# Antibody mutations against a Staphylococcus VRR-NUC domain-containing protein

The target was a VRR-NUC domain-containing protein from Staphylococcus: MASESKTITKIDKNLKKDGRFYTNIHGSGMANKNGVFDYVTLDANGLFLGIEAKSSRGKVYPNQLRRCREIIEKGGRAVIAYPEAFDISAIDSHKVPKYNYIDEDTKLPKETLEIVLKGGETYGE

The starting antibody Fv, with heavy (HC) and light (LC) chains each numbered sequentially, was: VH: QVQLVQSGAEVKKPGASVKVSCKASGYTSEFGVMHWVRQAPGQRLEWMGWILLFLGPTRYSQKFQDRVTITRDTSTTTAYMELSSLRSEDTAVYYCALRGYEGGEPKTLIWGQGTMVTVSS VL: DIVMTQSPDSLAVSLGERATINCKSSQSLLNKYNKENSLAWYQQKPGQPPNLLIYWASTRASGVPDRFSGSGSGTDFTLTISSLQAEDVAVYYCHQSYPYSSTFGGGTKVEIK

All structures and binding effects described here were computed, not measured, and may be mistaken.

## HC p.Phe31Gly/HC p.Lys107Pro/LC p.Asn31Asp

The candidate HC p.Phe31Gly/HC p.Lys107Pro/LC p.Asn31Asp ranked worse than the starting design. It removed an aromatic ring from CDR-H1, put a rigid proline in CDR-H3 and added a negative charge to CDR-L1. Neither antibody had a reliable placement on the target, so contacts could not explain the decline.

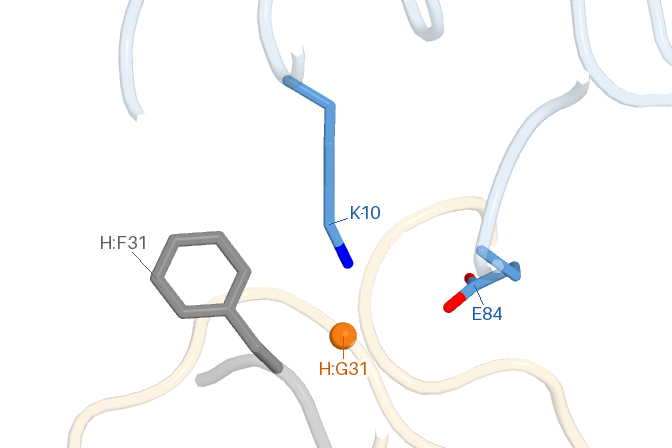
HC p.Phe31Gly near target Lys10 and Glu84, with the old binder laid onto the new pose (old side chain gray, new orange, target residues blue). In every panel, a dashed line is a polar contact in that particular model; the text goes by what most predictions agree on, which may be fewer bonds.

## HC p.Leu52Met/LC p.Tyr98Glu

With HC p.Leu52Met/LC p.Tyr98Glu, the predicted effect was neutral. Methionine kept the CDR-H2 position hydrophobic, while glutamate replaced a CDR-L3 ring with an acid. The binding mode remained uncertain, and the starting design was retained.

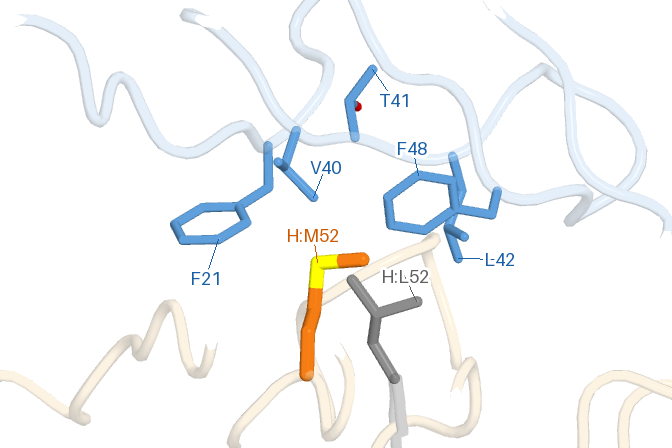
HC p.Leu52Met with target Phe21, Val40, Leu42 and Phe48.

## HC p.Leu52Phe/HC p.Phe54His

The pair HC p.Leu52Phe/HC p.Phe54His had a negative predicted effect. Within CDR-H2, one side chain became bulkier and the other more polar. No dependable pose emerged to show which mattered, and both were dropped.

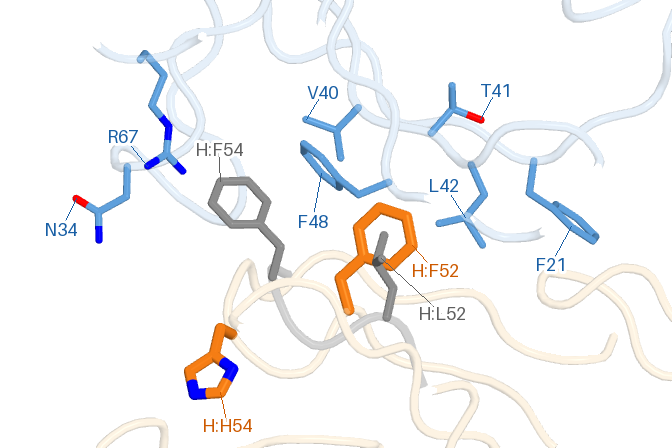
HC p.Leu52Phe/HC p.Phe54His with target Phe21, Val40, Leu42 and Phe48.

## HC p.Arg99Pro/HC p.Glu105Arg/LC p.Asn34Thr

After HC p.Arg99Pro/HC p.Glu105Arg/LC p.Asn34Thr, the modelled interface improved, and this candidate became the best design so far. The antibody now adopted a defined pose, although none of the new residues touched the target consistently. Proline restricts the backbone and may, with the rearranged charges, have reshaped CDR-H3. The CDR-L1 threonine arrived at the same time, however, so no single mutation could take the credit.

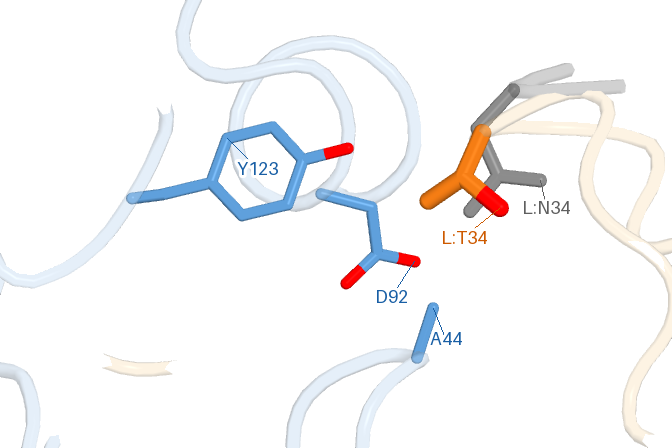
LC p.Asn34Thr with target Ala44, Asp92 and Tyr123, the old binder laid onto the new pose.

## LC p.Tyr33Lys/LC p.Tyr98Leu/LC p.Tyr100Val

The modelled interface deteriorated sharply with LC p.Tyr33Lys/LC p.Tyr98Leu/LC p.Tyr100Val, and the candidate was discarded. LC Tyr33 in CDR-L1 had rested against the target's helical Asp92, and LC Tyr100 in CDR-L3 against its loop residue Arg20; LC Tyr98 had no regular partner. Without the three rings, the pose became uncertain. Losing their broad packing surfaces was a plausible cause, and a lysine that might have paired with Asp92 did not rescue the combination.

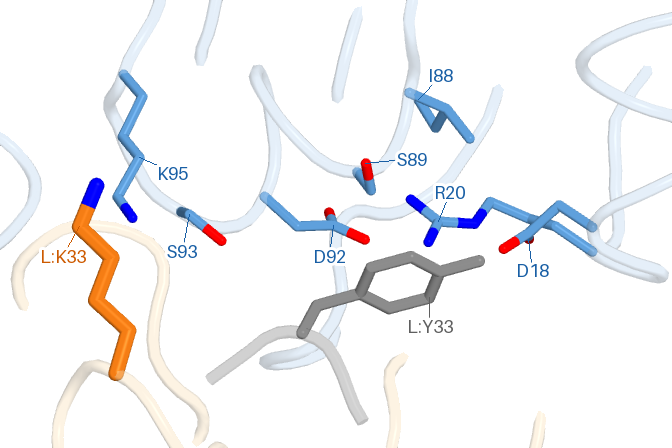
LC p.Tyr33Lys with target Asp18, Ile88, Ser89 and Asp92, the variant laid onto the earlier design's pose.

## HC p.Gly103Asn/LC p.Asn31His

The predicted effect of HC p.Gly103Asn/LC p.Asn31His was positive, and both mutations were carried forward. In CDR-H3, glycine had only grazed target Glu121, Thr122 and Tyr123, whereas asparagine packed against Thr122. In CDR-L1, histidine reached target Ala44 from a position that had lacked a stable contact.

Elsewhere, HC Glu30 gained a salt bridge to target Arg67, and LC Thr34 settled against target Asp92. The larger side chains may have filled gaps and helped seat both chains, but their contributions were not separated.

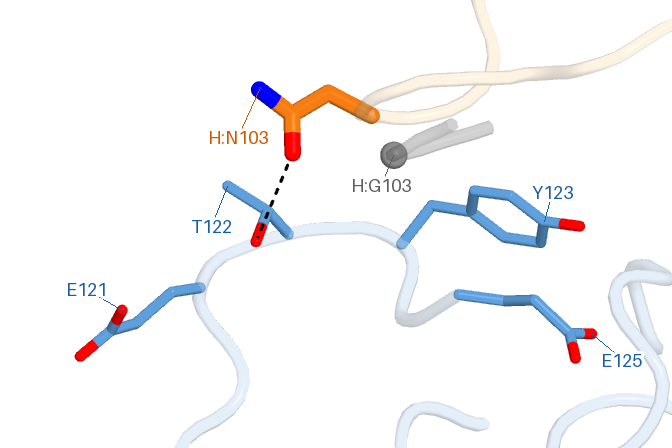
HC p.Gly103Asn with target Glu121, Thr122, Tyr123 and Glu125.

## HC p.Thr28Asp/HC p.Pro57Ala/HC p.Glu102Arg

Carrying HC p.Thr28Asp/HC p.Pro57Ala/HC p.Glu102Arg, this candidate ranked far worse than the best design so far and was rejected. HC positions 28 and 102 had previously made no lasting contacts. Now the CDR-H1 aspartate brushed target Lys74, and the CDR-H3 arginine formed a salt bridge with target Glu125. The CDR-H2 alanine kept proline's contact with target Phe21.

Despite some added packing elsewhere, HC Glu30 lost its salt bridge to target Lys74, and HC Tyr101 lost its hydrogen bond to the target's Asn45 backbone. These losses may have outweighed the new charge pair.

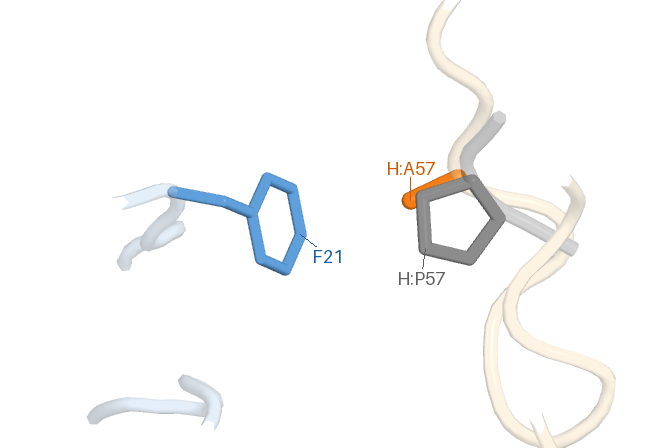
HC p.Pro57Ala with target Phe21.

## HC p.Leu55Ile/HC p.Pro57Ala/LC p.Thr59Asn

With HC p.Leu55Ile/HC p.Pro57Ala/LC p.Thr59Asn, the modelled interface deteriorated, so none was kept. HC Leu55 in CDR-H2 had packed against target Ile25 and Met30; isoleucine, which branches closer to the backbone, met Met30 and Val40 instead. HC Ala57 still touched target Phe21, and LC position 59 in CDR-L2 remained unengaged.

Neighbouring HC Phe54 moved from target Val40 to Ile71. The salt bridge from HC Glu30 to target Arg67 disappeared, as did the backbone hydrogen bond from LC Tyr33 to target Ser93, suggesting a shift across the interface.

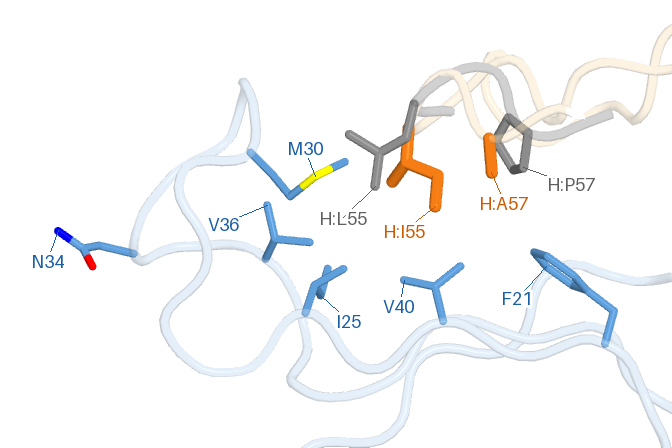
HC p.Leu55Ile/HC p.Pro57Ala with target Phe21, Ile25, Met30 and Val40.

## HC p.Lys107Pro/LC p.Thr59Asn

The combination HC p.Lys107Pro/LC p.Thr59Asn ranked worse and was set aside. Unlike lysine, the CDR-H3 proline packed against target Asn45 and Leu47, while LC position 59 again contributed no steady contact. HC Tyr101, however, lost its hydrogen bond to the Asn45 backbone. Proline may have bent the loop in a way that traded a directional interaction for less useful packing.

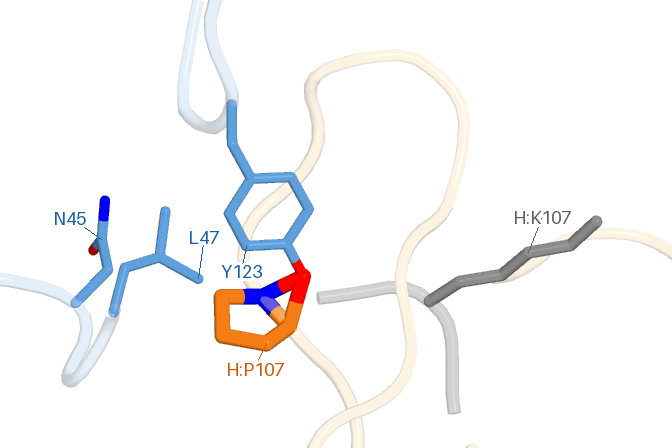
HC p.Lys107Pro with target Asn45, Leu47 and Tyr123, the old binder laid onto the new pose.

## HC p.Leu55Ile/LC p.Thr59Asn

For HC p.Leu55Ile/LC p.Thr59Asn, the predicted effect was strongly negative, and the best design so far stood. Leucine's packing on target Ile25 and Met30 gave way to an unresolved binding mode. The same pair had fared less badly alongside HC p.Pro57Ala, hinting that isoleucine's fit depended on the surrounding loop.

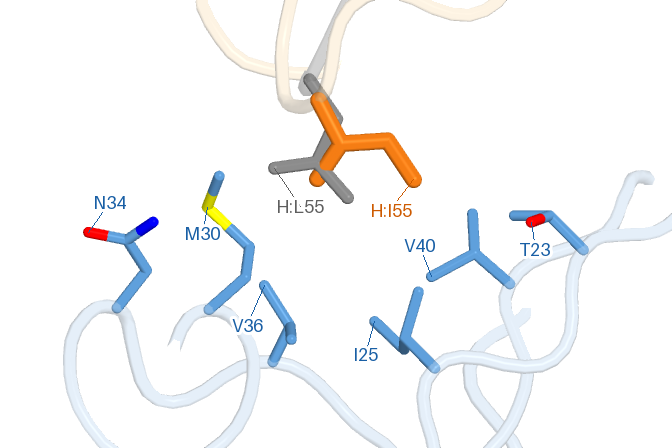
HC p.Leu55Ile with target Ile25, Met30, Val36 and Val40.

## HC p.Thr28Asp/HC p.Pro57Ala/HC p.Lys107Pro

The candidate HC p.Thr28Asp/HC p.Pro57Ala/HC p.Lys107Pro ranked worse and was not retained. HC Asp28 made a salt bridge to target Lys74, HC Ala57 preserved the contact with target Phe21, and HC Pro107 packed against target Asn45. HC Leu55 also reached target Val40. Yet HC Tyr101 again lost its hydrogen bond to the Asn45 backbone. That loss had now accompanied three declines, which suggested that the bond mattered without proving it.

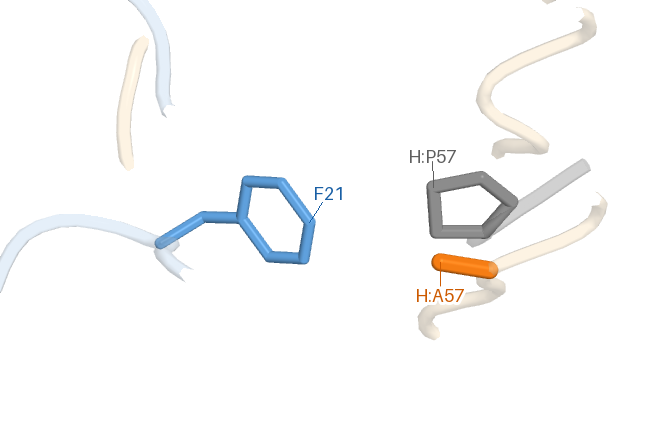
HC p.Pro57Ala beside target Phe21.

## HC p.Thr28Asp/HC p.Leu55Ile

Under HC p.Thr28Asp/HC p.Leu55Ile, the modelled interface deteriorated severely, and the pair was dropped. HC Thr28 had been unengaged and HC Leu55 had lain against target Ile25 and Met30, but the candidate could not be placed reliably. This was the second such result for isoleucine next to an intact HC Pro57, although the aspartate could also have contributed.

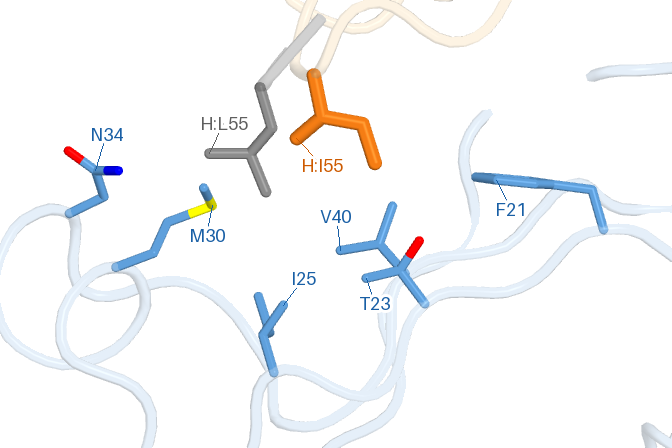
HC p.Leu55Ile with target Phe21, Thr23, Ile25 and Met30.

## HC p.Val33Ile/HC p.Arg59Trp

A large negative effect was predicted for HC p.Val33Ile/HC p.Arg59Trp, and neither was kept. HC Val33 in CDR-H1 had packed on the target's strand residue Leu42, and HC Arg59 in CDR-H2 had just reached target Phe21. With bulkier hydrophobic replacements, no credible pose remained. Crowding was one possible explanation, and removal of the arginine's charge was another.

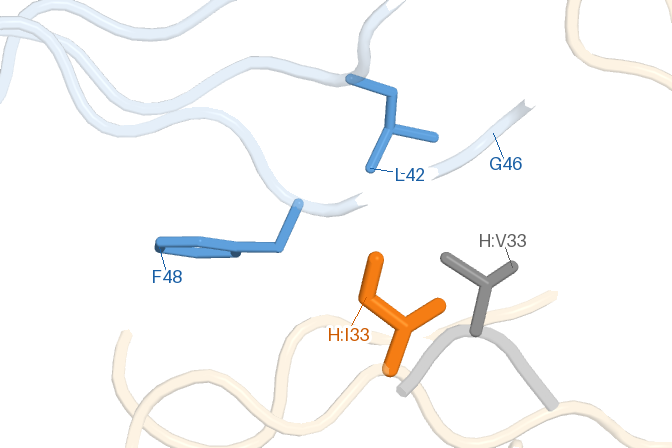
HC p.Val33Ile with target Leu42, Gly46 and Phe48.

## LC p.Glu36Gln/LC p.Ser102Trp

The candidate LC p.Glu36Gln/LC p.Ser102Trp ranked better and became the best design so far. Glutamine gave up glutamate's faint contact with target Asn45, and CDR-L3 position 102 had no consistent partner before or after. The visible gain lay at LC Lys32, which formed a salt bridge and a hydrogen bond to the backbone of target Asp18. Removing a nearby CDR-L1 acid may have freed this lysine, or tryptophan may have adjusted the loops; either explanation was indirect.

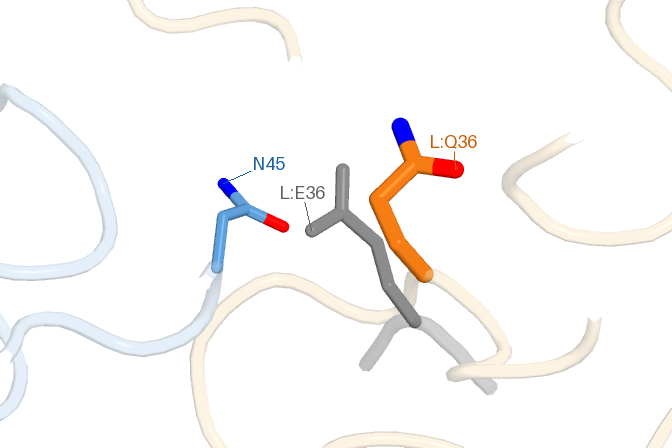
LC p.Glu36Gln with target Asn45.

## HC p.Leu55Ile/HC p.Pro57Ala

With HC p.Leu55Ile/HC p.Pro57Ala, the modelled interface was essentially no better or worse, and the pair was not adopted. Isoleucine exchanged leucine's contact with target Ile25 for Thr23, Met30 and Val40, while alanine stayed against target Phe21. Relaxing the proline may have accommodated the branched residue, though the light chain had also changed since the earlier isoleucine candidates. Touching more residues brought no predicted advantage.

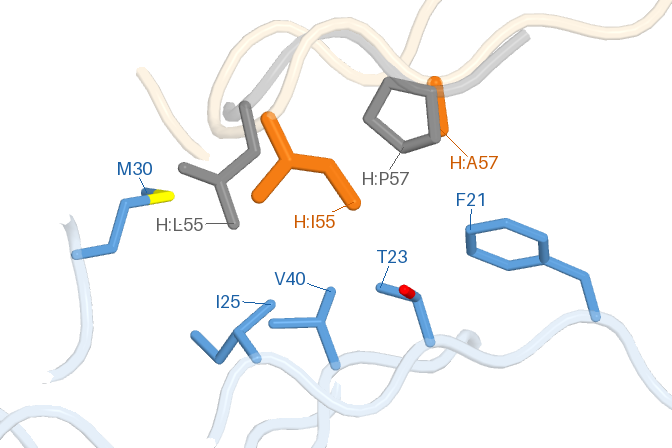
HC p.Leu55Ile/HC p.Pro57Ala with target Phe21, Thr23, Ile25, Met30 and Val40.

## HC p.Leu52Val/LC p.Tyr100Trp

The predicted effect of HC p.Leu52Val/LC p.Tyr100Trp was negative, so both were discarded. The shorter valine still packed on target Phe48. LC Tyr100 had packed against target Arg20 and Leu42 and hydrogen-bonded to the Leu42 backbone, whereas tryptophan touched Gly19 and Arg20 instead. LC Lys32 and LC Tyr33 also lost their polar bonds to target Asp18. The larger ring may have displaced CDR-L1, although valine's share was unknown.

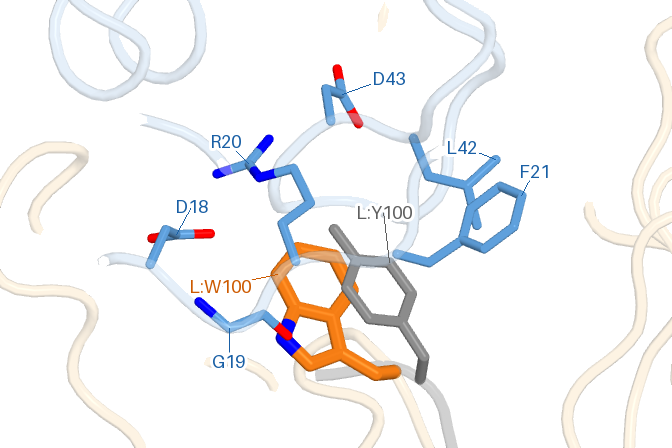
LC p.Tyr100Trp with target Asp18, Gly19, Arg20 and Leu42.

## HC p.Gly104Val/LC p.Tyr100Phe

The candidate HC p.Gly104Val/LC p.Tyr100Phe ranked about level with the best design so far, which was retained. In CDR-H3, glycine had skimmed target Asn45, Leu47 and Tyr123; valine packed against Leu47, His94 and Tyr123. Phenylalanine preserved the packing on target Arg20 and Leu42 but lacked the hydroxyl for the hydrogen bond. At target Asp18, LC Lys32 lost its bond to the backbone and LC Tyr33 its packing. Valine may have offset these losses, or the hydroxyl may have mattered less than the ring.

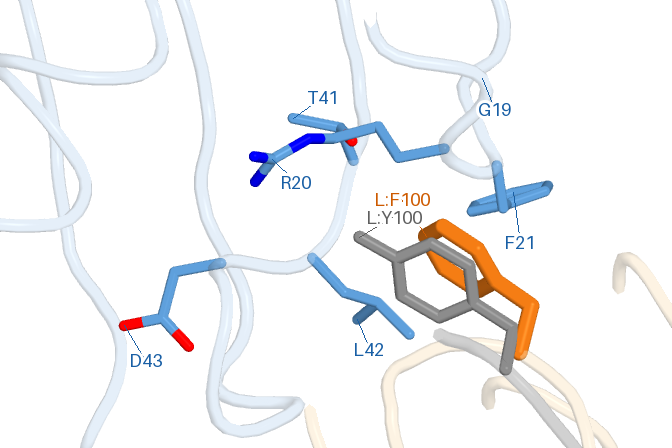
LC p.Tyr100Phe with target Arg20, Phe21 and Leu42.

## The best design and the target's preferences

The best design overall carried HC p.Arg99Pro/HC p.Gly103Asn/HC p.Glu105Arg and LC p.Asn31His/LC p.Asn34Thr/LC p.Glu36Gln/LC p.Ser102Trp. It ranked far better than the starting design and had a confidently modelled interface.

Its sequence was: VH: QVQLVQSGAEVKKPGASVKVSCKASGYTSEFGVMHWVRQAPGQRLEWMGWILLFLGPTRYSQKFQDRVTITRDTSTTTAYMELSSLRSEDTAVYYCALPGYENGRPKTLIWGQGTMVTVSS VL: DIVMTQSPDSLAVSLGERATINCKSSQSLLHKYTKQNSLAWYQQKPGQPPNLLIYWASTRASGVPDRFSGSGSGTDFTLTISSLQAEDVAVYYCHQSYPYSWTFGGGTKVEIK

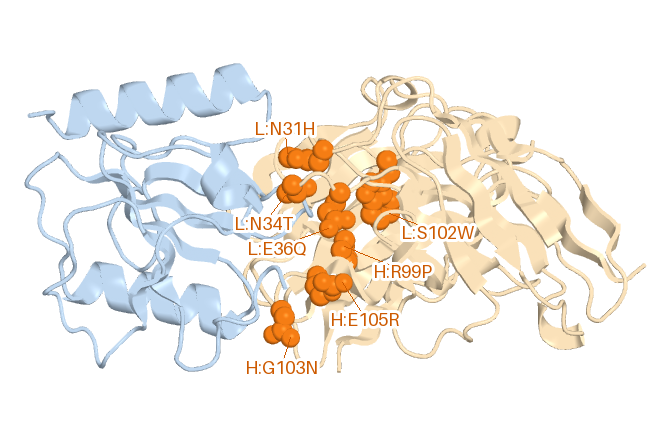
The whole final complex, with the target pale blue, the binder pale orange and side chains that differ from the start as orange spheres.

The predictions favored hydrophobic heavy-chain residues over the target's strand residues Val40, Leu42 and Phe48 and the adjacent loops. HC Phe31, Leu52 and Phe54 met Phe48, with HC Phe54 also covering Val36 and Val40. HC Val33 and Trp50 met Leu42, HC Trp50 and Pro57 met Phe21, and HC Leu55 met Ile25. HC Ser29 and Phe31 engaged the helix bearing target Lys74.

Around this patch, the models favored aromatic residues able to hydrogen-bond: HC Tyr101 at the target's Asn45–Gly46 backbone, LC Trp56 at Asn45, and LC Tyr33 at Asp18 and the Ile88–Ser93 stretch. LC position 100 suited a single aromatic ring against target Arg20 and Leu42. A positive LC Lys32 complemented target Asp18, while LC His31 and Thr34 packed on target Ala44 and Asp92.

The predictions disfavored combinations that stripped the light-chain tyrosines, added bulk at HC positions 33 and 59 or LC position 100, or introduced HC Asp28, HC Pro107, or HC Ile55 beside Pro57. Because mutations always came in groups, these cautions applied most firmly to the combinations. Above all, the predictions did not favor new salt bridges or packing gained at the expense of the polar bonds to target Asn45 and Asp18.